# Designing a minibinder against YerC/YecD

An arginine stands out on one helix of this target, its long, positively charged side chain surrounded by acidic groups from the starting binder. The target is the TrpR-related protein YerC/YecD from Bacillota, possibly just one domain of it, and the binder has 72 residues in three helices.

Target sequence: MHVEHKRLYDTILKLKDLQQAEAFFKDLCTEKELKDFSDRLEVAEKLLEGKTYDQISKETSASSATIARVNRAIMYGKGGYKSVIQNDS

Starting binder: SAEERARARAAARGRPPTTRDVIEELTENIEGLSELLQEAIRDGDDPKMIRQSERMLVKNNKELARERRKLQ

Backbone model:
């Protein structure tokens, strides 16, 4: 069984609430990285709601490259976006 | 949009955005789309998804041309 970056994933699984998650990610990431990750999540949510690229471009500041990259990850990735986003509802 | 992203970047630095800031954003976006499109074609992604990316590339190139004319 091969899990690259296992320590990172295990550490994320220790986060208990929003305050702790915010503190951890602010320590781990630059502001640019946080913005990028946040944009990707927002785009993923809207794609899974069935919104078009044009709608997402109007509703977010995400670039079309970001939108296309996230859509490709949803379509051909590991199901990570879908599993986290759709299980919340 | 590239203009909105360029404006946000310039504002974070305490200055107004320039046409060169917008051109830089558009150029980076076009490069990212081109790389992703190349991978998608090679990997045989859904033609509908490839066409969507192509439309975005065309749109961004037209916008870049308009921004470059502002510097002439």
């Amino acid at each position: 069984m091969h899990v690259e970056h296992k320590r990172l994933y295990d550490t994320i699984l220790k986060l208990k609430d929003l305050q702790q998650a915010e503190a951890f990610f602010k320590d781990l990431c630059t502001e640019k990285e946080l913005k990028d990750f946040s944009d990707r999540l927002e785009v993923a949510e809207k794609l899974l709601e069935g919104k078009t690229y044009d709608q997402i471009s109007k509703e977010t500041s995400a670039s079309s490259a970001t939108i296309a990259r996230v859509n490709r990850a949803i379509m051909y990735g590991k199901g990570g976006y879908k599993s986290v986003i759709q299980n919340d509802s | 949009s590239a203009e909105e992203r360029a404006r946000a970047r310039a504002a974070a630095r305490g200055r107004p955005p320039t046409t060169r800031d917008v051109i830089e954003e558009l150029t980076e976006n076009i490069e990212g789309l081109s790389e992703l499109l190349q991978e998608a074609i090679r990997d045989g992604d859904d033609p509908k998804m490839i066409r969507q990316s192509e439309r975005m590339l065309v749109k961004n190139n037209k916008e870049l041309a308009r921004e470059r004319r502002k510097l002439q």

All structures and effects of sequence changes here are computed, not measured. Each variant is compared with the reference, the best design up to that point, and replacements are always in the binder.

## Asn29→Asp, Asp45→Glu and Asn60→Lys

Asn29, in helix 2, hydrogen-bonds to target Ser64 and the Ala65 backbone. Loop residue Asp45 lies against target Tyr76 and pairs with that arginine, Arg72. Asn60, in helix 3, grazes Ser64.

Together, the replacements make predicted binding weaker. No reliable pose emerges, so the contacts cannot identify a cause.

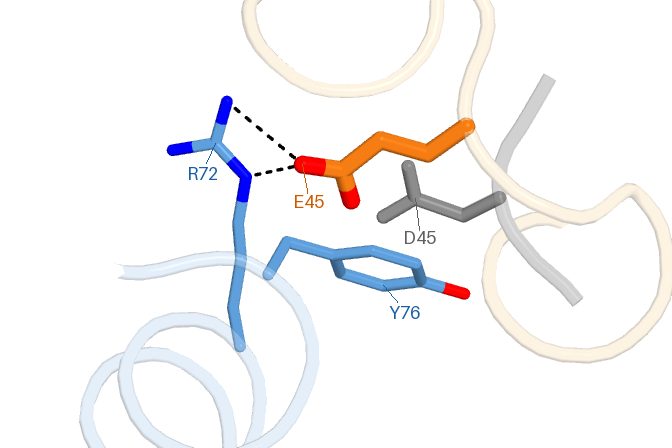
Asp45→Glu beside target Arg72 and Tyr76, with the old side chain gray, the new one orange and target residues blue. These views use one predicted model apiece and draw its polar contacts as dashes; the text counts only contacts that most of the models share.

## Ser53→Ile

Binder Ser53, in helix 3, only brushes target Ala68. If isoleucine is engineered in, the target is expected to find a tighter partner, and this becomes the reference.

Ile53 makes no lasting contact, so its effect is probably indirect: binder Ala40 now meets target Arg72, and binder Met56 reaches Ala68.

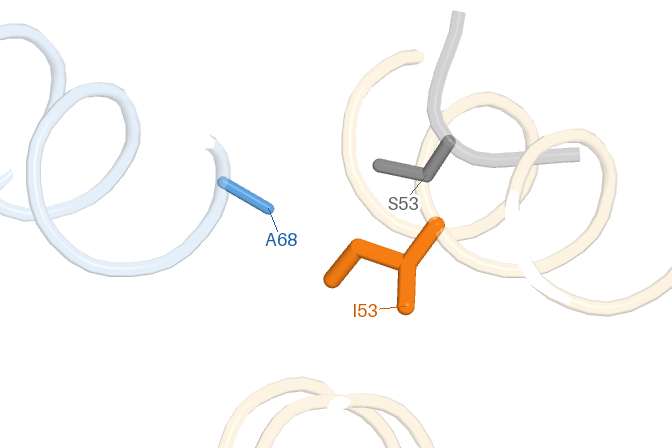
Ser53→Ile near target Ala68.

## Glu39→Ile, Ala40→Arg and Met56→Trp

In helix 2, Glu39 pairs with target Arg69 and Ala40 touches Arg72. Met56, in helix 3, rests on target Tyr53, Ser64 and Ala68.

Carrying these replacements, the binder is predicted to be much weaker than the reference, with no dependable pose. A lost acid, an added positive charge and a bulky ring could each contribute.

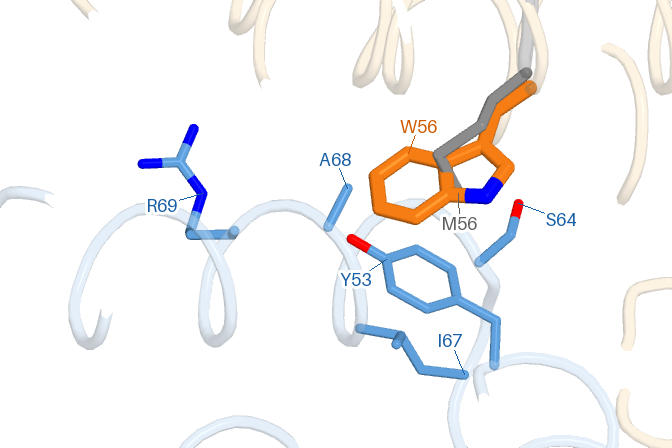
Met56→Trp, laid onto the earlier design's pose, near target Tyr53, Ser64 and Ala68.

## Arg5→Asn and Leu36→Ile

Arg5, in helix 1, contacts target Ser61, Ala62 and Ser63. Leu36, in helix 2, lies against target Ala68, Arg69 and Arg72.

The pair leaves predicted binding about the same and is not kept. Asn5 scarcely reaches the target loop, while Ile36 trades Arg72 for Ala65, apparently preserving a useful nonpolar contact.

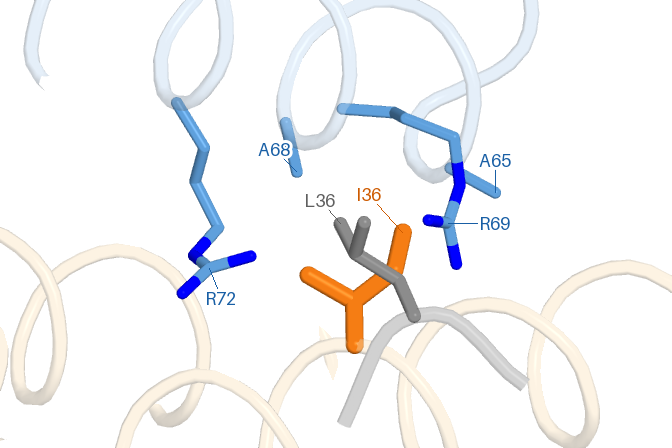
Leu36→Ile among target Ala65, Ala68, Arg69 and Arg72.

## Glu39→Phe and Lys59→Arg

Glu39 forms a salt bridge with target Arg69, and Lys59, in helix 3, skims target Asp54. With both replaced, the target is expected to find a far looser partner.

Arg59 gains a salt bridge to Asp54, but Phe39 loses the Arg69 pairing and hardly touches Arg72. Both variants lacking this acid fare badly, suggesting that its charge matters, though neither isolates it.

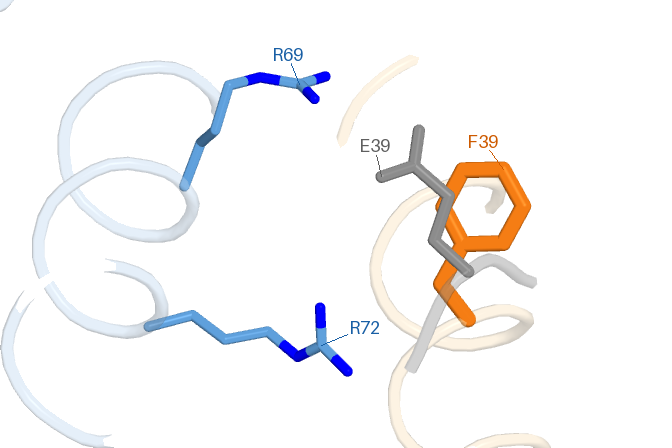
Glu39→Phe near target Arg69 and Arg72.

## Glu4→Asp

Glu4, in helix 1, makes glancing contact with target Ser57. Carrying aspartate, the binder is predicted to be much like the reference, which stays. The shorter acid has no steady contact, and there was probably little to lose.

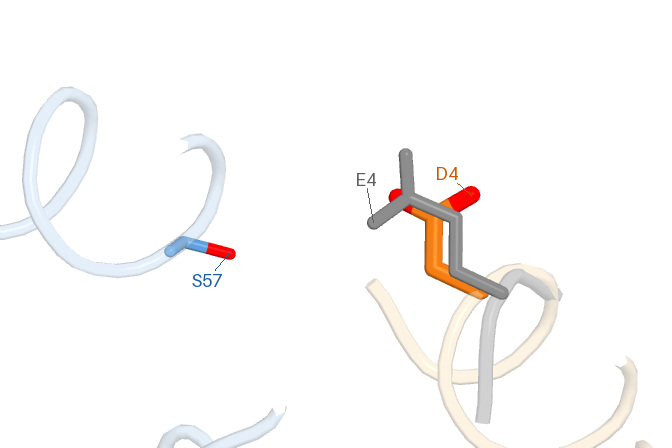
Glu4→Asp near target Ser57.

## Leu33→Phe, Leu36→Ile and Ala40→Val

Along helix 2, Leu33 touches target Ala65, Leu36 spans Ala68, Arg69 and Arg72, and Ala40 meets Arg72. The replacements make predicted binding much weaker.

Phe33 spreads over target Ser64, Ala65 and Ala68, while binder Asn29 loses its bond to the Ala65 backbone. Ile36 was tolerated earlier, so added bulk at 33 or 40 is the likelier cause.

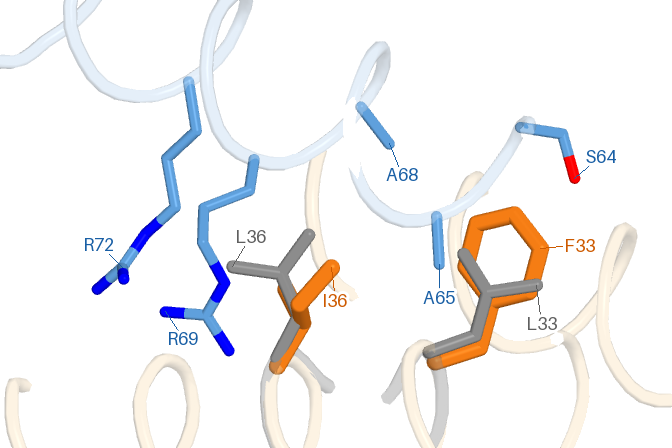
Leu33→Phe and Leu36→Ile facing target Ser64, Ala65, Ala68, Arg69 and Arg72.

## Leu33→Lys, Asp43→Glu and Asp46→Glu

Leu33 rests on target Ala65, Asp43 in helix 2 pairs with Arg72, and loop residue Asp46 touches Tyr76. With these replacements, the target is expected to find an essentially unchanged partner, and the reference stands.

Both glutamates keep the old contacts. Lys33 hydrogen-bonds to target Ser64, and its flexible carbon chain seems to stand in for leucine against Ala65.

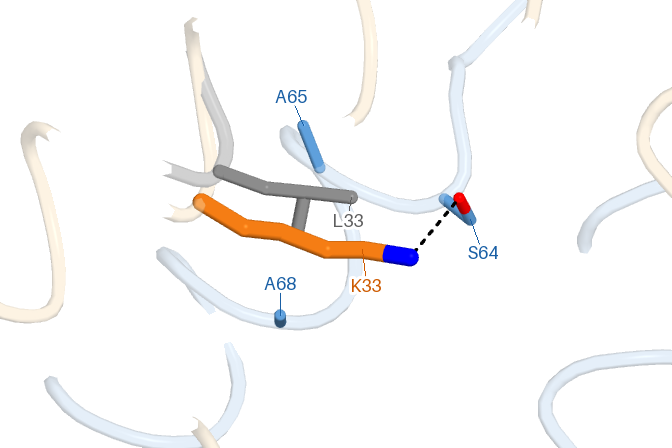
Leu33→Lys beside target Ser64, Ala65 and Ala68.

## Arg42→Glu and Asp45→Ser

Arg42, in helix 2, has no persistent target contact, whereas Asp45 forms a salt bridge with target Arg72. Carrying both replacements, the binder is predicted to be weaker.

Glu42 also makes no steady contact, and Ser45 offers Arg72 only a neutral hydrogen bond. Losing the charge pair is a plausible cause.

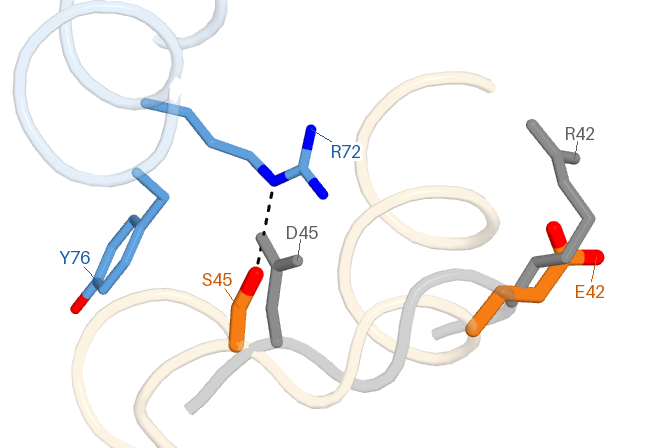
Asp45→Ser and Arg42→Glu, with target Arg72 and Tyr76.

## Pro16→Glu, Asn29→Asp and Gly32→Glu

Loop residue Pro16 has no steady contact. Asn29 hydrogen-bonds to target Ser64 and Ala65, and Gly32, in helix 2, grazes Ala65. The replacements make predicted binding stronger, giving a new reference.

Asp29 keeps those bonds and adds contact with target Ser63, Glu32 settles against Ala65, and Glu16 stays clear. Aspartate suits the exposed backbone NH groups at a helix's start, and glutamate favors a helix more than glycine does. Either could help, but the credit is shared.

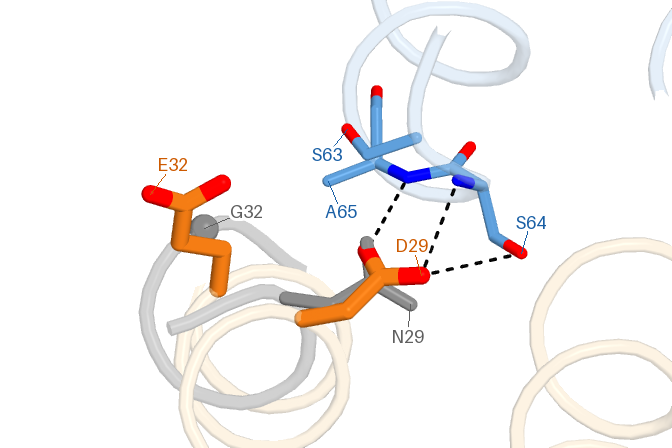
Asn29→Asp and Gly32→Glu beside target Ser63, Ser64 and Ala65.

## Ile53→Ser and Glu54→Lys

In helix 3, Ile53 lightly touches target Ala68 and Arg72, while binder Glu54 has no lasting contact. If both replacements are engineered in, the target is expected to find a tighter partner, and the reference changes again.

Ser53 grazes target Tyr53 and Ala68, and Lys54 makes no steady contact. Elsewhere, binder Asp46 reaches target Met75 and binder Gln52 reaches Thr52. The contacts do not clearly explain the gain, but isoleucine is dispensable in this setting.

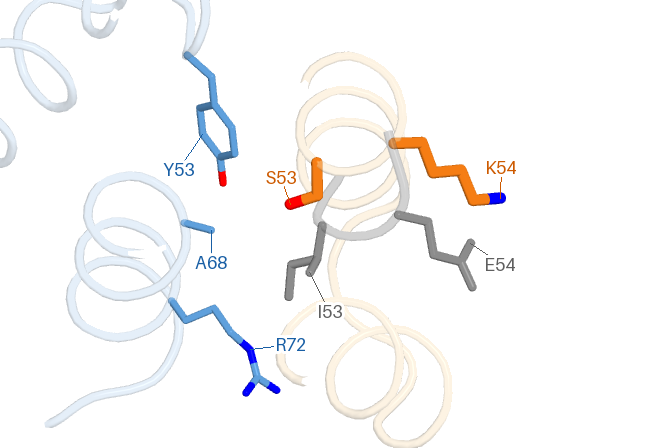
Ile53→Ser and Glu54→Lys, with target Tyr53, Ala68 and Arg72.

## Glu32→Asp and Leu33→Pro

Glu32 now pairs with target Arg69 and touches Ala65, while Leu33 covers Ser64 and Ala65. Carrying these replacements, the binder is predicted to be far weaker.

Asp32 retains the salt bridge, but Pro33 no longer reaches Ser64. Proline lacks the backbone NH that a helix needs and may distort helix 2.

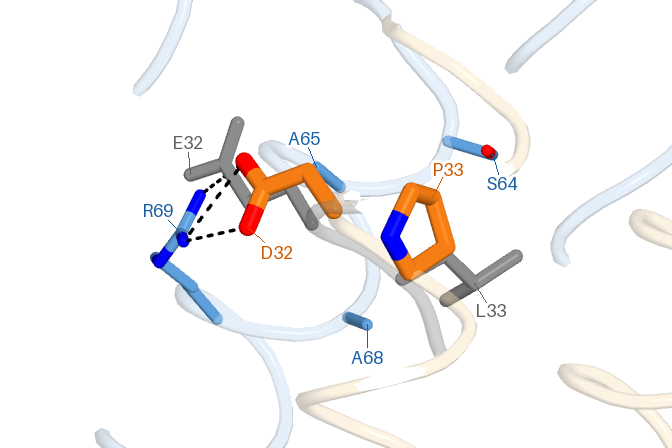
Leu33→Pro and Glu32→Asp facing target Ser64, Ala65, Ala68 and Arg69.

## Glu32→Asp, Met49→Ile and Asn60→Tyr

Glu32 pairs with target Arg69, and Asn60 hydrogen-bonds to Ser64. Met49, in helix 3, nestles among target Asn71, Arg72, Met75 and Tyr76. The replacements make predicted binding much weaker.

Asp32 loses Arg69, and the shorter, branched Ile49 reaches only Met75 and Tyr76. Tyr60 bonds to Ser64, possibly displacing binder Asp29, which loses its bonds there. Any of these losses could matter.

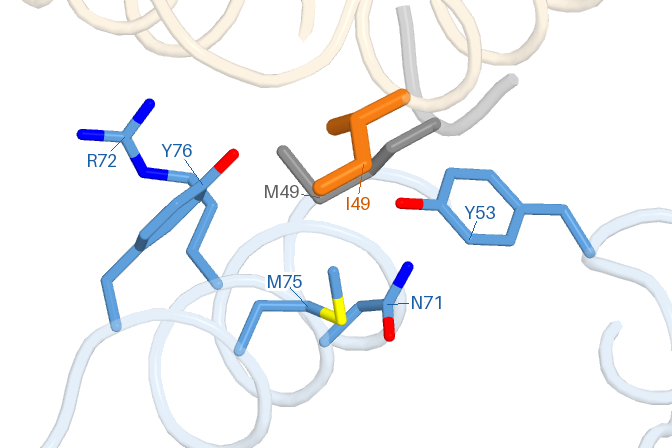
Met49→Ile near target Asn71, Arg72, Met75 and Tyr76.

## Asp45→Glu

Asp45 pairs with target Arg72 and lies against Tyr76. Given glutamate here, the target is expected to find a roughly unchanged partner, so the reference stays.

Both contacts survive, suggesting that charge matters more than length. With Asp29 also accepted, Lys60 becomes the main suspect in the first variant, although the surrounding sequence differs.

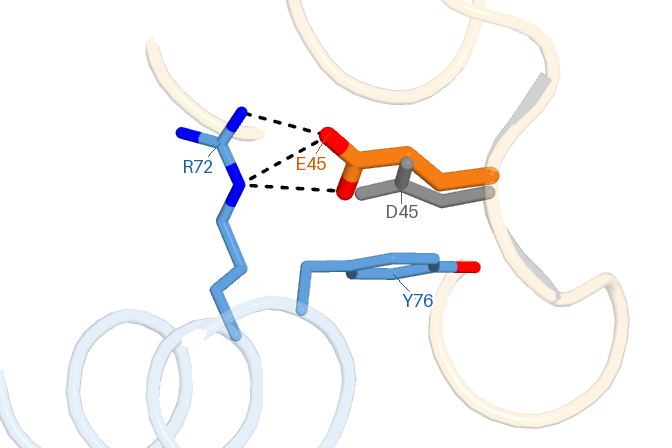
Asp45→Glu beside target Arg72 and Tyr76.

## Leu33→Phe

Leu33 sits against target Ser64 and Ala65. Carrying phenylalanine, the binder is predicted to be weaker than the reference.

The ring also reaches target Tyr53 and Ala68, but binder Met49 loses Asn71 and binder Met56 loses Ser64. A site that accommodates leucine or flexible lysine may be too tight for a rigid ring.

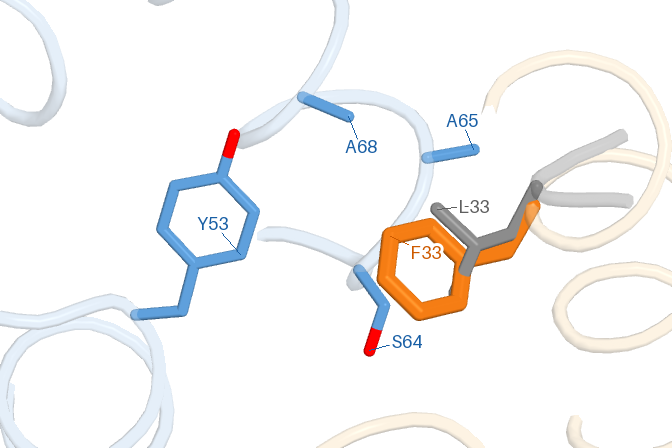
Leu33→Phe among target Tyr53, Ser64, Ala65 and Ala68.

## Ala40→Arg

Ala40 just brushes target Arg72. Arginine here makes predicted binding much weaker, and no credible pose remains.

A large positive side chain probably crowds and repels Arg72. This replacement alone could account for the earlier result with Ile39 and Trp56.

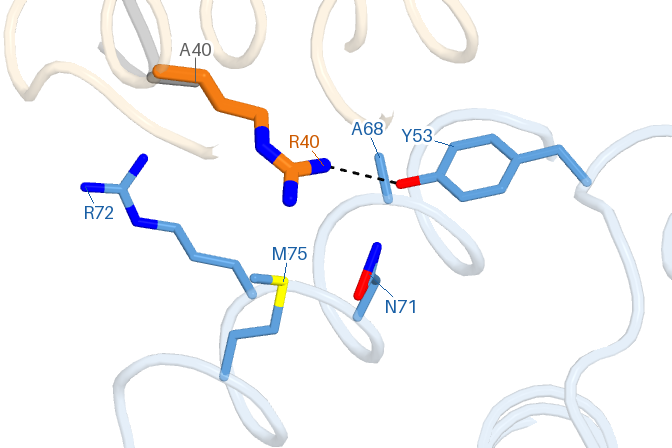
Ala40→Arg near target Asn71, Arg72 and Met75.

## What the target asks of a binder

The best design carries Pro16→Glu, Asn29→Asp, Gly32→Glu and Glu54→Lys, with position 53 back to serine. Its interface is modelled confidently, and it is predicted to bind far better than the start.

Final binder: SAEERARARAAARGREPTTRDVIEELTEDIEELSELLQEAIRDGDDPKMIRQSKRMLVKNNKELARERRKLQ

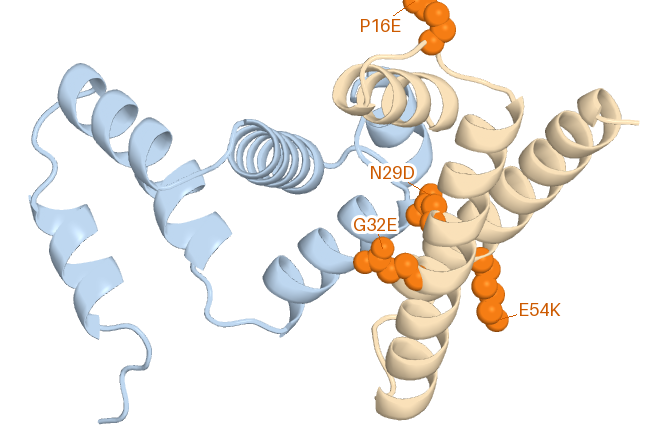
The final complex, with the target pale blue, the binder pale orange and side chains that differ from the start as orange spheres.

The predictions favor acids around the target's arginines: binder Glu39, Asp43 and Asp45 for Arg72, and Glu32 for Arg69. Glutamate also serves at 43 and 45. Target Ser64 is met by compact hydrogen-bonding residues, Asp29 and Asn60, while binder Lys59 pairs with target Asp54.

Between these polar contacts, they favor moderately sized nonpolar side chains: binder Leu33 and Leu36 over target Ala65, Met49 against Met75 and Tyr76, and Met56 against Tyr53. Position 40 appears best left small.

The clearest replacements to avoid are arginine at 40 and phenylalanine at 33. Proline in helix 2, loss of the acid at 39 or 45, and larger residues at 60 are also disfavored, though only in combination with other changes.